Client: The site on my target, a flavodoxin-like domain-containing protein from Brachyspira, has a loop tryptophan beside a run of arginines. My binder is a nanobody.

Target: MVNKKFYPTDYRQCVNQAREEQRTDFLPELNVNVNNLSQYDTIIVAFPNWWGTYPQAVKKFLIDNRDISSKKIALLCTHAGSRLGRSVNDLKALYPNANILEGLAISGSSVRNSENDIRNWLKKIGLL

Starting nanobody: EVQLVESGGGLVQAGGSLRLSCVASGIITDEDNLAWYRQPPGNERDWVATIYEDTTHYADSVKGRFTVSRDNAKNTLYLQMNSLEPEDTATYYCWDYDRRIWGQGTLVTVSS

Predicted complex (target, then binder):
């Protein structure tokens, strides 16, 4: 049985844990198993951009699911000013031949009012 | 409260170089996650480069031409910009991820 690192439920603790994981390049064990990715042509990877890129838990997901590199990938993040940051660049470094679609960055303060932006973005990348 | 002040912007011909500075009013260390962003006219701010501890990262559009560095003794972040192109025209901002503060920006105009 693989040991699993529990993510704290307190938002501030999650943000602080993500910073330390990034600083130490630590890849946490994931609590979930995503099955049957073969049935999808496009994967949207959604994450908070707290420290300039996707959290290390998202990196672990990407590494554990290498088949995702053969699919179309789109990044969707929430942020407090950093937009996507270096996340697209990090994904290209991880999977140099991946087909990375235009991403979307949503300000955390605007999430409730982002439906039209998300819909327009999905149309742009061919999912609507 | 810490403030960030950019300087070094100006008008430069394509192929030229500029060095931008971002001076912090407080102490910065290797543990601070610092970045340069730029906002081209009429566009959103885009990430340019990040420095955190000994590690640097660059957007593809600037890799090989721009270098980010830091001098902690002077509380200053630098962006050396070489082989400038007209599409590098933008207001350049420094960003501190830890303190979530922006500088006021410095305008770089690259003429063809």
């Amino acid at each position: 049985m693989v040991n699993k690192k529990f993510y704290p439920t307190d938002y501030r603790q999650c943000v602080n844990q993500a910073r330390e994981e990034q600083r130490t390049d630590f890849l946490p064990e994931l609590n979930v198993n995503v099955n049957n990715l073969s049935q999808y042509d496009t994967i949207i990877v959604a994450f908070p951009n707290w420290w300039g890129t996707y959290p290390q838990a998202v990196k672990k997901f990407l590494i554990d699911n290498r088949d995702i590199s053969s699919k179309k990938i789109a990044l969707l993040c929430t942020h407090a000013g950093s937009r996507l940051g270096r996340s697209v660049n990090d994904l290209k470094a991880l999977y140099p031949n991946a087909n990375i679609l235009e991403g979307l960055a949503i300000s955390g303060s605007s999430v409730r009012n982002s439906e039209n932006d998300i819909r327009n973005w999905l149309k742009k990348i061919g999912l609507l | 409260e810490v403030q960030l002040v950019e300087s070094g912007g100006g008008l430069v011909q394509a192929g030229g170089s500029l060095r931008l500075s971002c001076v912090a009013s407080g102490i910065i260390t290797d543990e601070d996650n610092l970045a340069w962003y730029r906002q081209p006219p009429g566009n959103e701010r885009d990430w340019v480069a990040t420095i955190y501890e000994d590690t640097t990262h660059y957007a593809d559009s600037v890799k090989g031409r721009f270098t980010v560095s830091r001098d902690n003794a002077k509380n200053t972040l630098y962006l050396q910009m070489n082989s400038l192109e007209p599409e590098d025209t933008a207001t350049y901002y420094c960003w501190d991820y830890d303190r979530r503060i922006w500088g006021q920006g410095t305008l770089v105009t690259v003429s063809s």

How do they meet?

Consultant: All structures and binding effects here are computed, not measured. Numbering is sequential along each chain, not by an antibody scheme. That tryptophan is the target's W51, and the nanobody's Y97 rests against it and the target's G52 and S82. The nanobody's D98, E44 and D60 form salt bridges with the target's R19, R83 and K92, respectively. Each mutant is built on and compared with the incumbent, the best design so far.

Client: What is the expected outcome of Y52→G, Y58→M and Y97→F in the nanobody?

Consultant: Likely comparable, so the starting design stays. Position 52 stops touching the target's R23, M58 only grazes its N89, and F97 keeps its W51 and G52 but leaves S82. The nanobody's N33 hydrogen bond and D60 salt bridge, to W51 and K92, also go. These losses don't explain the tie.

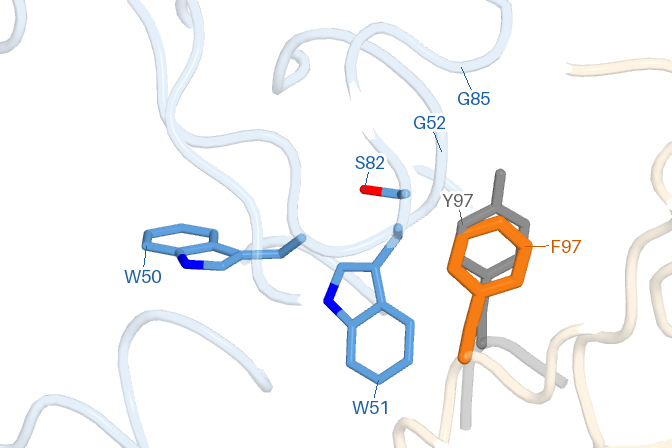
Y97→F near the target's W51, G52 and S82, with the old side chain gray, the new one orange and target residues blue. Each close-up shows one of several predicted models, with close polar atoms joined by dashes; some don't hold up in repeat predictions, and the text doesn't count them.

Client: True or false: with Y97→M and D98→E, it binds less well than the incumbent.

Consultant: False; it is predicted to bind better, and both mutations carry forward. M97 still covers the target's W51 and G52 but vacates S82. The longer E98 keeps the R19 salt bridge and also lies against W51. The nanobody's N33 loses its bond to W51, but its W95 gains contact with A80 and a hydrogen bond to S82. Flexible methionine may make room for W95, though neither mutation is isolated.

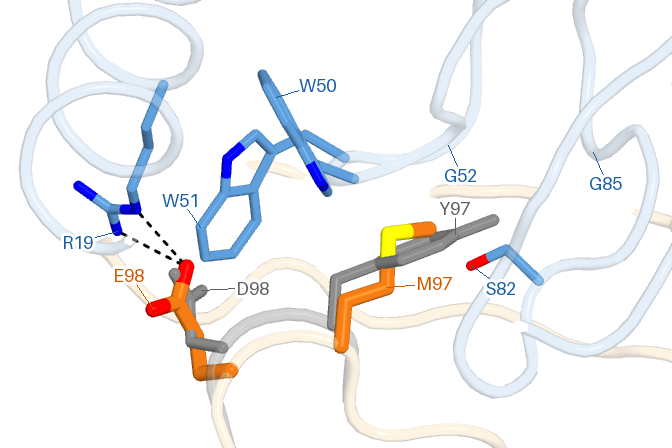
Y97→M and D98→E beside the target's R19, W51 and S82.

Client: Do M97→Y, E98→D and R100→K make it stickier?

Consultant: No, less sticky by prediction. D98 keeps E98's contacts, and Y97 returns to the target's S82, while the nanobody's W95 loses both S82 and A80. K100 still touches A80 but lacks arginine's hydrogen bond to the target's W50 backbone. Regaining the bond from N33 to W51 apparently doesn't compensate.

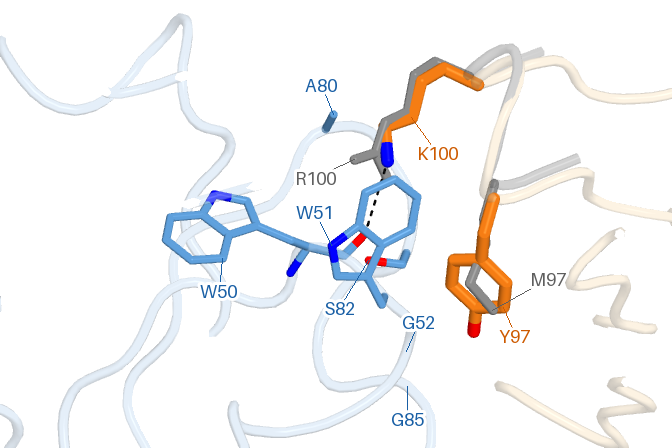
M97→Y and R100→K near the target's W50, A80 and S82.

Client: Is E31→D, Y58→W and M97→F an upgrade?

Consultant: No, a large predicted downgrade, with no reliable pose. In the incumbent, E31 and Y58 make backbone hydrogen bonds to the target's R19 and N89, and M97 lies on its W51. Bulkier rings might crowd the interface, but there are no new contacts to check.

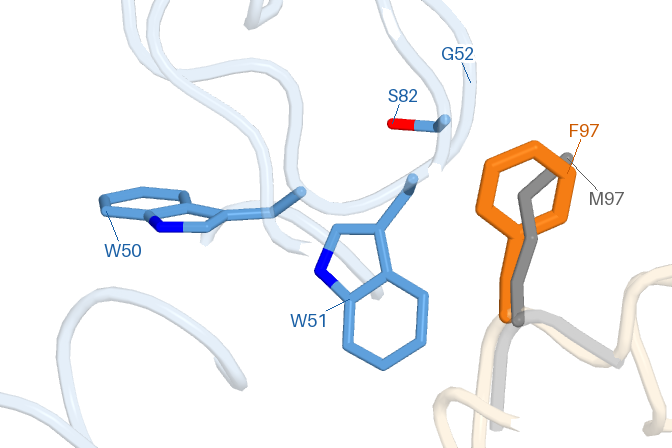
M97→F beside the target's W50, W51, G52 and S82.

Client: What should I expect from A59→S and E98→T?

Consultant: Binding is likely much impaired, and the complex can't be placed with confidence. A59 only brushes the target's N89, whereas E98 engages R19 and W51. Threonine is short and neutral, so losing that salt bridge is the plausible cause.

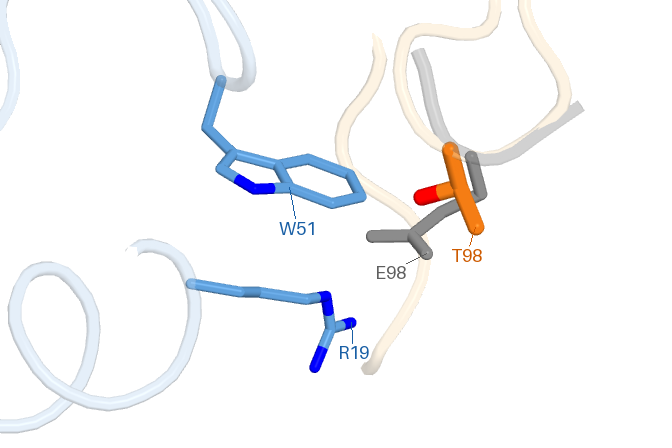
E98→T laid onto the earlier design's pose, near the target's R19 and W51.

Client: True or false: E53→P with Y58→F weakens binding.

Consultant: True, greatly so in the prediction, leaving no dependable pose. E53 has little contact with the target's R23, and phenylalanine could in principle keep Y58's backbone bond to N89. The contacts don't explain it, though proline may distort CDR2.

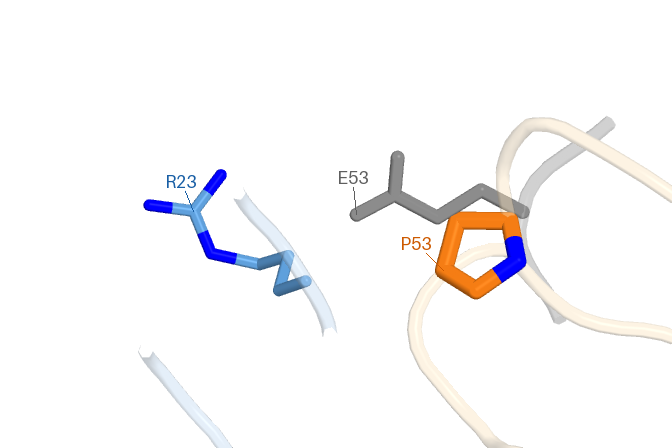
E53→P overlaid on the earlier design's pose, beside the target's R23.

Client: Is it stickier with N33→D, M97→Y and R100→K?

Consultant: No, it is modelled as less sticky. N33 hardly touches the target's Q22 and W51, while D33 forms salt bridges with R19 and R23, and the nanobody's E31 gains a backbone bond to R23. But K100 drops the bond to W50, and as Y97 settles on S82, W95 again loses its bond there. Added salt bridges don't guarantee a net gain.

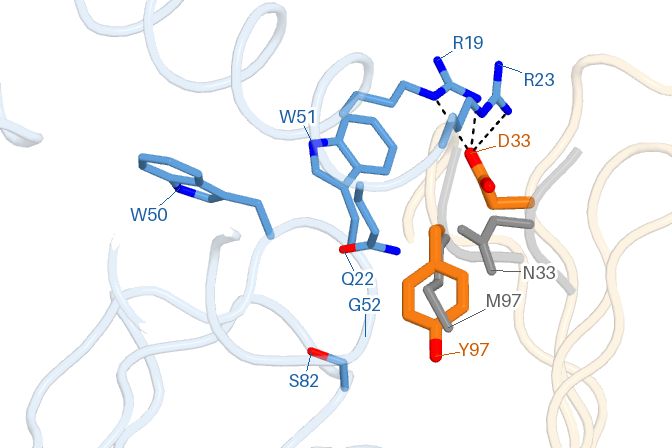
M97→Y and N33→D among the target's R19, Q22, R23, W51 and S82.

Client: Would H57→N and R100→D be an upgrade?

Consultant: No, a steep computed downgrade, without a trustworthy pose. H57 lies on and hydrogen-bonds to the target's R86, and R100 touches its W50 and A80. Both replacements are smaller and may lose that coverage, and aspartate puts a negative charge near nonpolar A80.

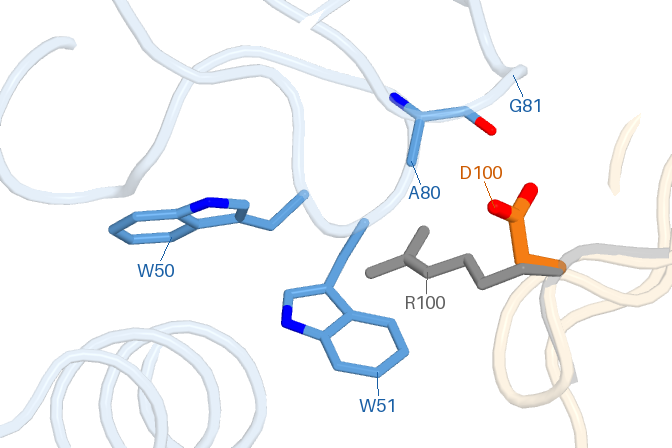
R100→D placed on the earlier design's pose, near the target's W50, W51, A80 and G81.

Client: What is the forecast for E53→M and Y58→D?

Consultant: Likely far weaker, with no credible pose. E53's acid near the target's R23 disappears, and Y58, whose backbone bonds to N89, loses its ring. That ring may support the nanobody's own structure, but the contacts can't settle it.

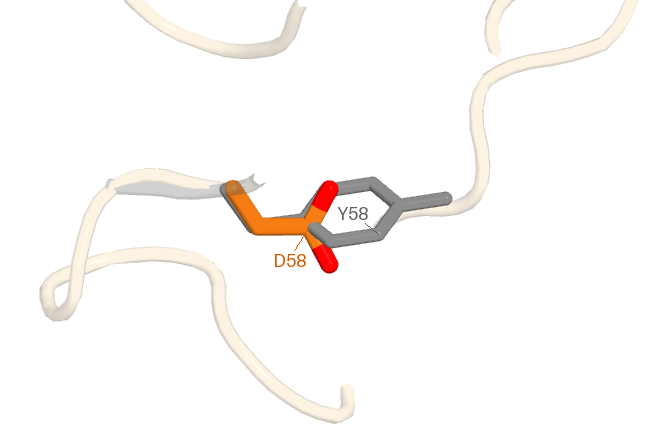
Y58→D laid onto the earlier design's pose, with no target residue close enough to draw.

Client: True or false: W95→T with M97→Y binds less well.

Consultant: True, far less well by prediction, and its placement is uncertain. W95 covers the target's A80 and G81 and hydrogen-bonds to S82, a span threonine probably can't match. Other mutants with Y97 keep a pose, which points to the loss of W95.

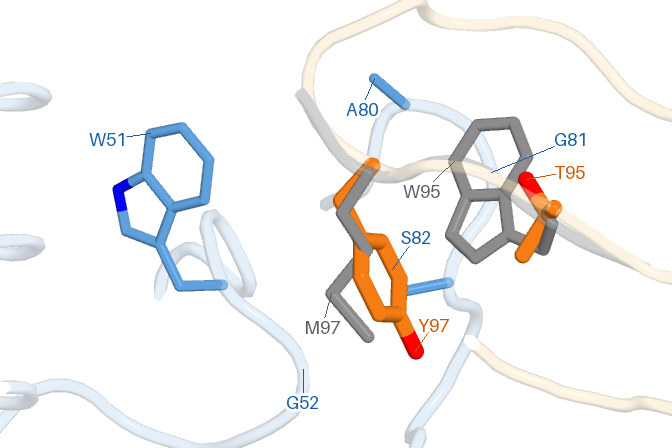
M97→Y and W95→T on the earlier design's pose, near the target's W51, A80, G81 and S82.

Client: Do E31→Q and Y58→Q add stickiness?

Consultant: No, it is expected to be much less sticky, and no firm pose emerges. Both positions bond through their backbones, to the target's R19 and N89, so the contacts offer little explanation. Replacing Y58 recurs in large drops, although the mutant with M58 ties.

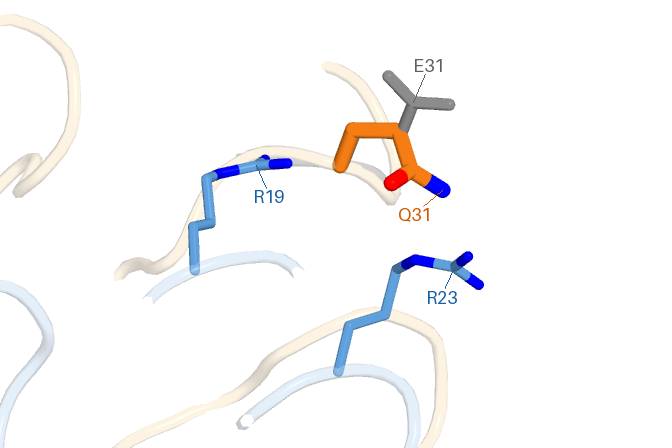
E31→Q overlaid on the earlier design's pose, near the target's R19 and R23.

Client: Is M97→Y with R100→L an upgrade?

Consultant: No, a predicted downgrade. L100 keeps the target's A80 but can't make arginine's bond to W50. The nanobody's N33 regains its bond to W51, yet Y97 again sits on S82 and W95's bond there vanishes. The two rings seem to compete for that serine.

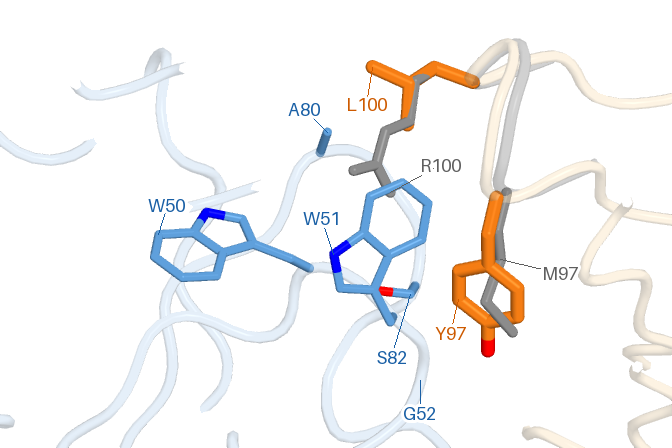
M97→Y and R100→L beside the target's W50, W51, A80 and S82.

Client: What is the expected result of E31→S and T55→K?

Consultant: Likely improved, so this becomes the incumbent. S31 keeps the backbone bond to the target's R19. T55 has no lasting contact, while K55 just reaches the target's D25. The nanobody's N33 gains hydrogen bonds to Q22 and the W51 backbone. Perhaps CDR1 seats better, but either mutation could be responsible.

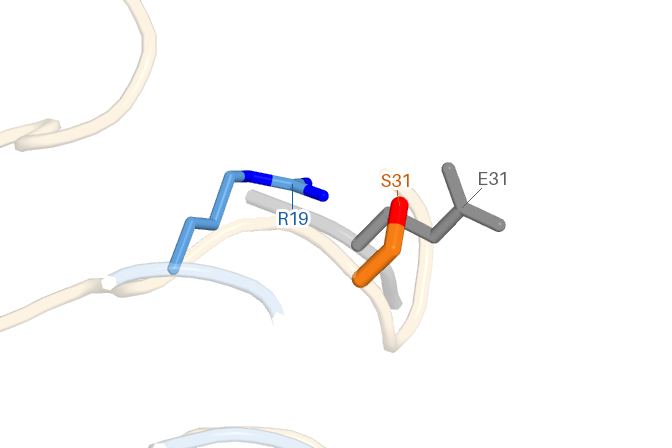
E31→S next to the target's R19.

Client: True or false: N33→F with E98→D reduces binding.

Consultant: True, the predicted drop is large, with no convincing pose. Phenylalanine's side chain can't make N33's hydrogen bonds to the target's Q22 and W51. Aspartate is shorter than E98 but reaches R19 in other designs, so F33 is the likelier cause.

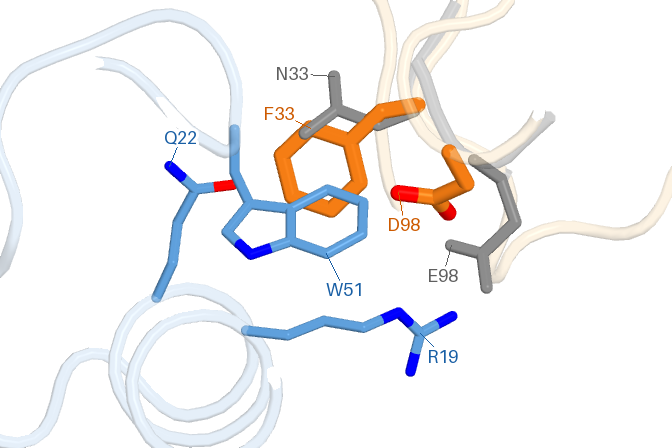
N33→F and E98→D set on the earlier design's pose, by the target's R19, Q22 and W51.

Client: Do N33→Q, H57→W and R100→L make it stickier?

Consultant: Yes, it is predicted to be stickier, and all three carry forward. Q33 preserves the amide's bonds to the target's Q22 and W51. W57 gives up histidine's hydrogen bond but still lies on R86, and a broad aromatic face suits arginine. R100 by now contacts only A80, which leucine covers too. No single mutation can take the credit.

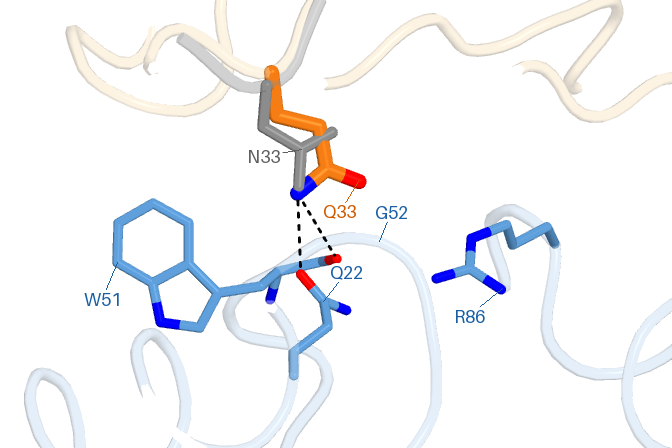
N33→Q near the target's Q22, W51, G52 and R86.

Client: Are E53→T and L100→Q an upgrade?

Consultant: No, a large modelled downgrade. In this incumbent E53 rests on the target's R23 and forms a salt bridge with it; T53 loses both. Polar Q100 only skims W50 and A80, and the nanobody's W95 loses G81 and its bond to S82. Both the charge pairing and the packing seem to suffer.

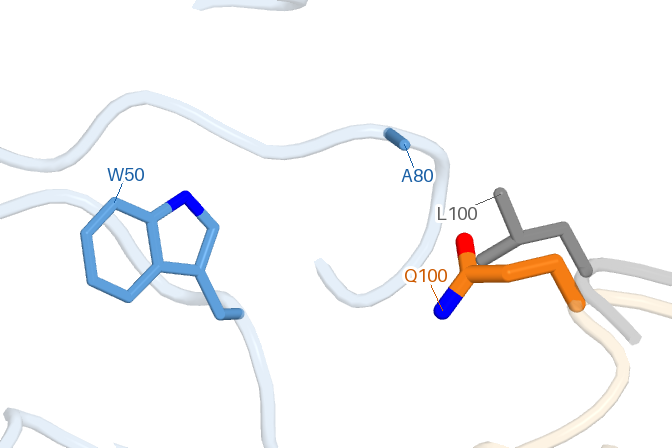
L100→Q beside the target's W50 and A80.

Client: What do you expect of S31→R and Y52→R?

Consultant: Likely comparable, so the incumbent stays. R31 keeps the backbone bond to the target's R19 and adds a salt bridge to E20, but sits near positive R19 and R23. R52 trades contact with R23 for a hydrogen bond to Q22, close to positive R86. Repulsion may cancel the gains.

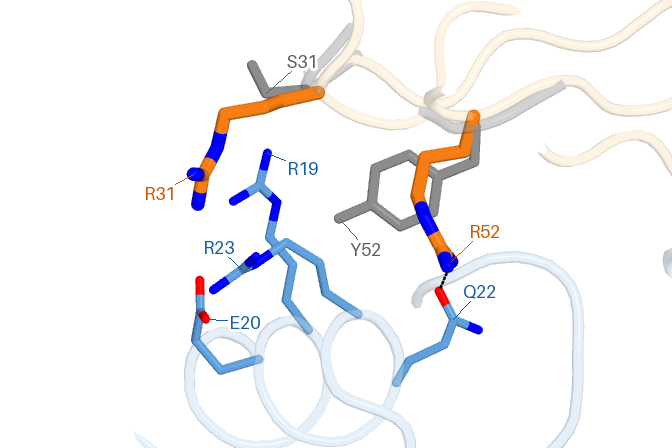
Y52→R and S31→R among the target's R19, E20, Q22 and R23.

Client: True or false: E53→D, Y58→F and E98→V make it bind less well.

Consultant: True, much less well in the prediction, with the pose unresolved. Valine can't replace E98's salt bridge to the target's R19, the shorter D53 may miss R23, and Y58, bonded through its backbone to N89, loses its hydroxyl. Their shares can't be separated.

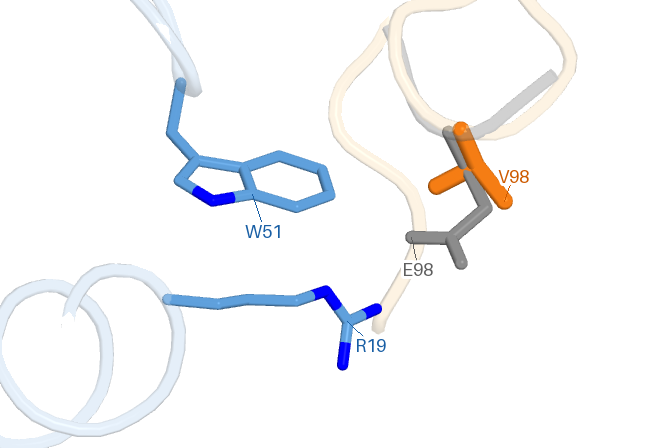
E98→V laid onto the earlier design's pose, near the target's R19 and W51.

Client: Which design is best overall?

Consultant: The incumbent, carrying E31→S, N33→Q, T55→K, H57→W, Y97→M, D98→E and R100→L. It is predicted to bind far better than the start, with moderate confidence in its interface.

Final nanobody: EVQLVESGGGLVQAGGSLRLSCVASGIITDSDQLAWYRQPPGNERDWVATIYEDKTWYADSVKGRFTVSRDNAKNTLYLQMNSLEPEDTATYYCWDMERLIWGQGTLVTVSS

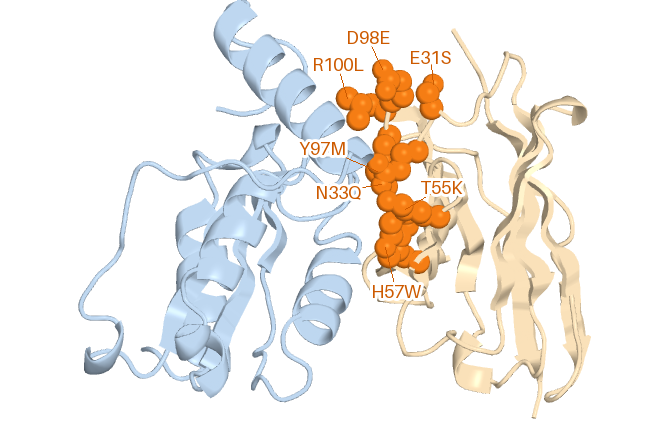
The whole final complex, with the target pale blue, the binder pale orange and side chains that differ from the start as orange spheres.

Client: So what does this target want?

Consultant: The predictions favor acids facing its positive residues: the nanobody's E98 at R19, E53 at R23, E44 at R83 and D60 at K92. Around the target's W51, they favor methionine at nanobody position 97 and an amide at 33, which also bonds to Q22. Along the target's A80 to S82, they favor the nanobody's W95, with leucine accepted at 100, and against R86 an aromatic ring at 57. Small serine suffices for position 31's backbone bond to R19. The framework's Y37, R45, W47 and W102 support the target's stretch from G81 to N89, though they, like E44 and D60, are never varied.

Since mutations come in groups, the cautions are inferences. The predictions argue against tyrosine at nanobody position 97, a bulky nonpolar ring at 33, aspartate or glutamine at 100, shrinking W95, neutralizing E98 and replacing E53. Y58 is safest left alone, and extra arginines beside the target's own bring no predicted gain.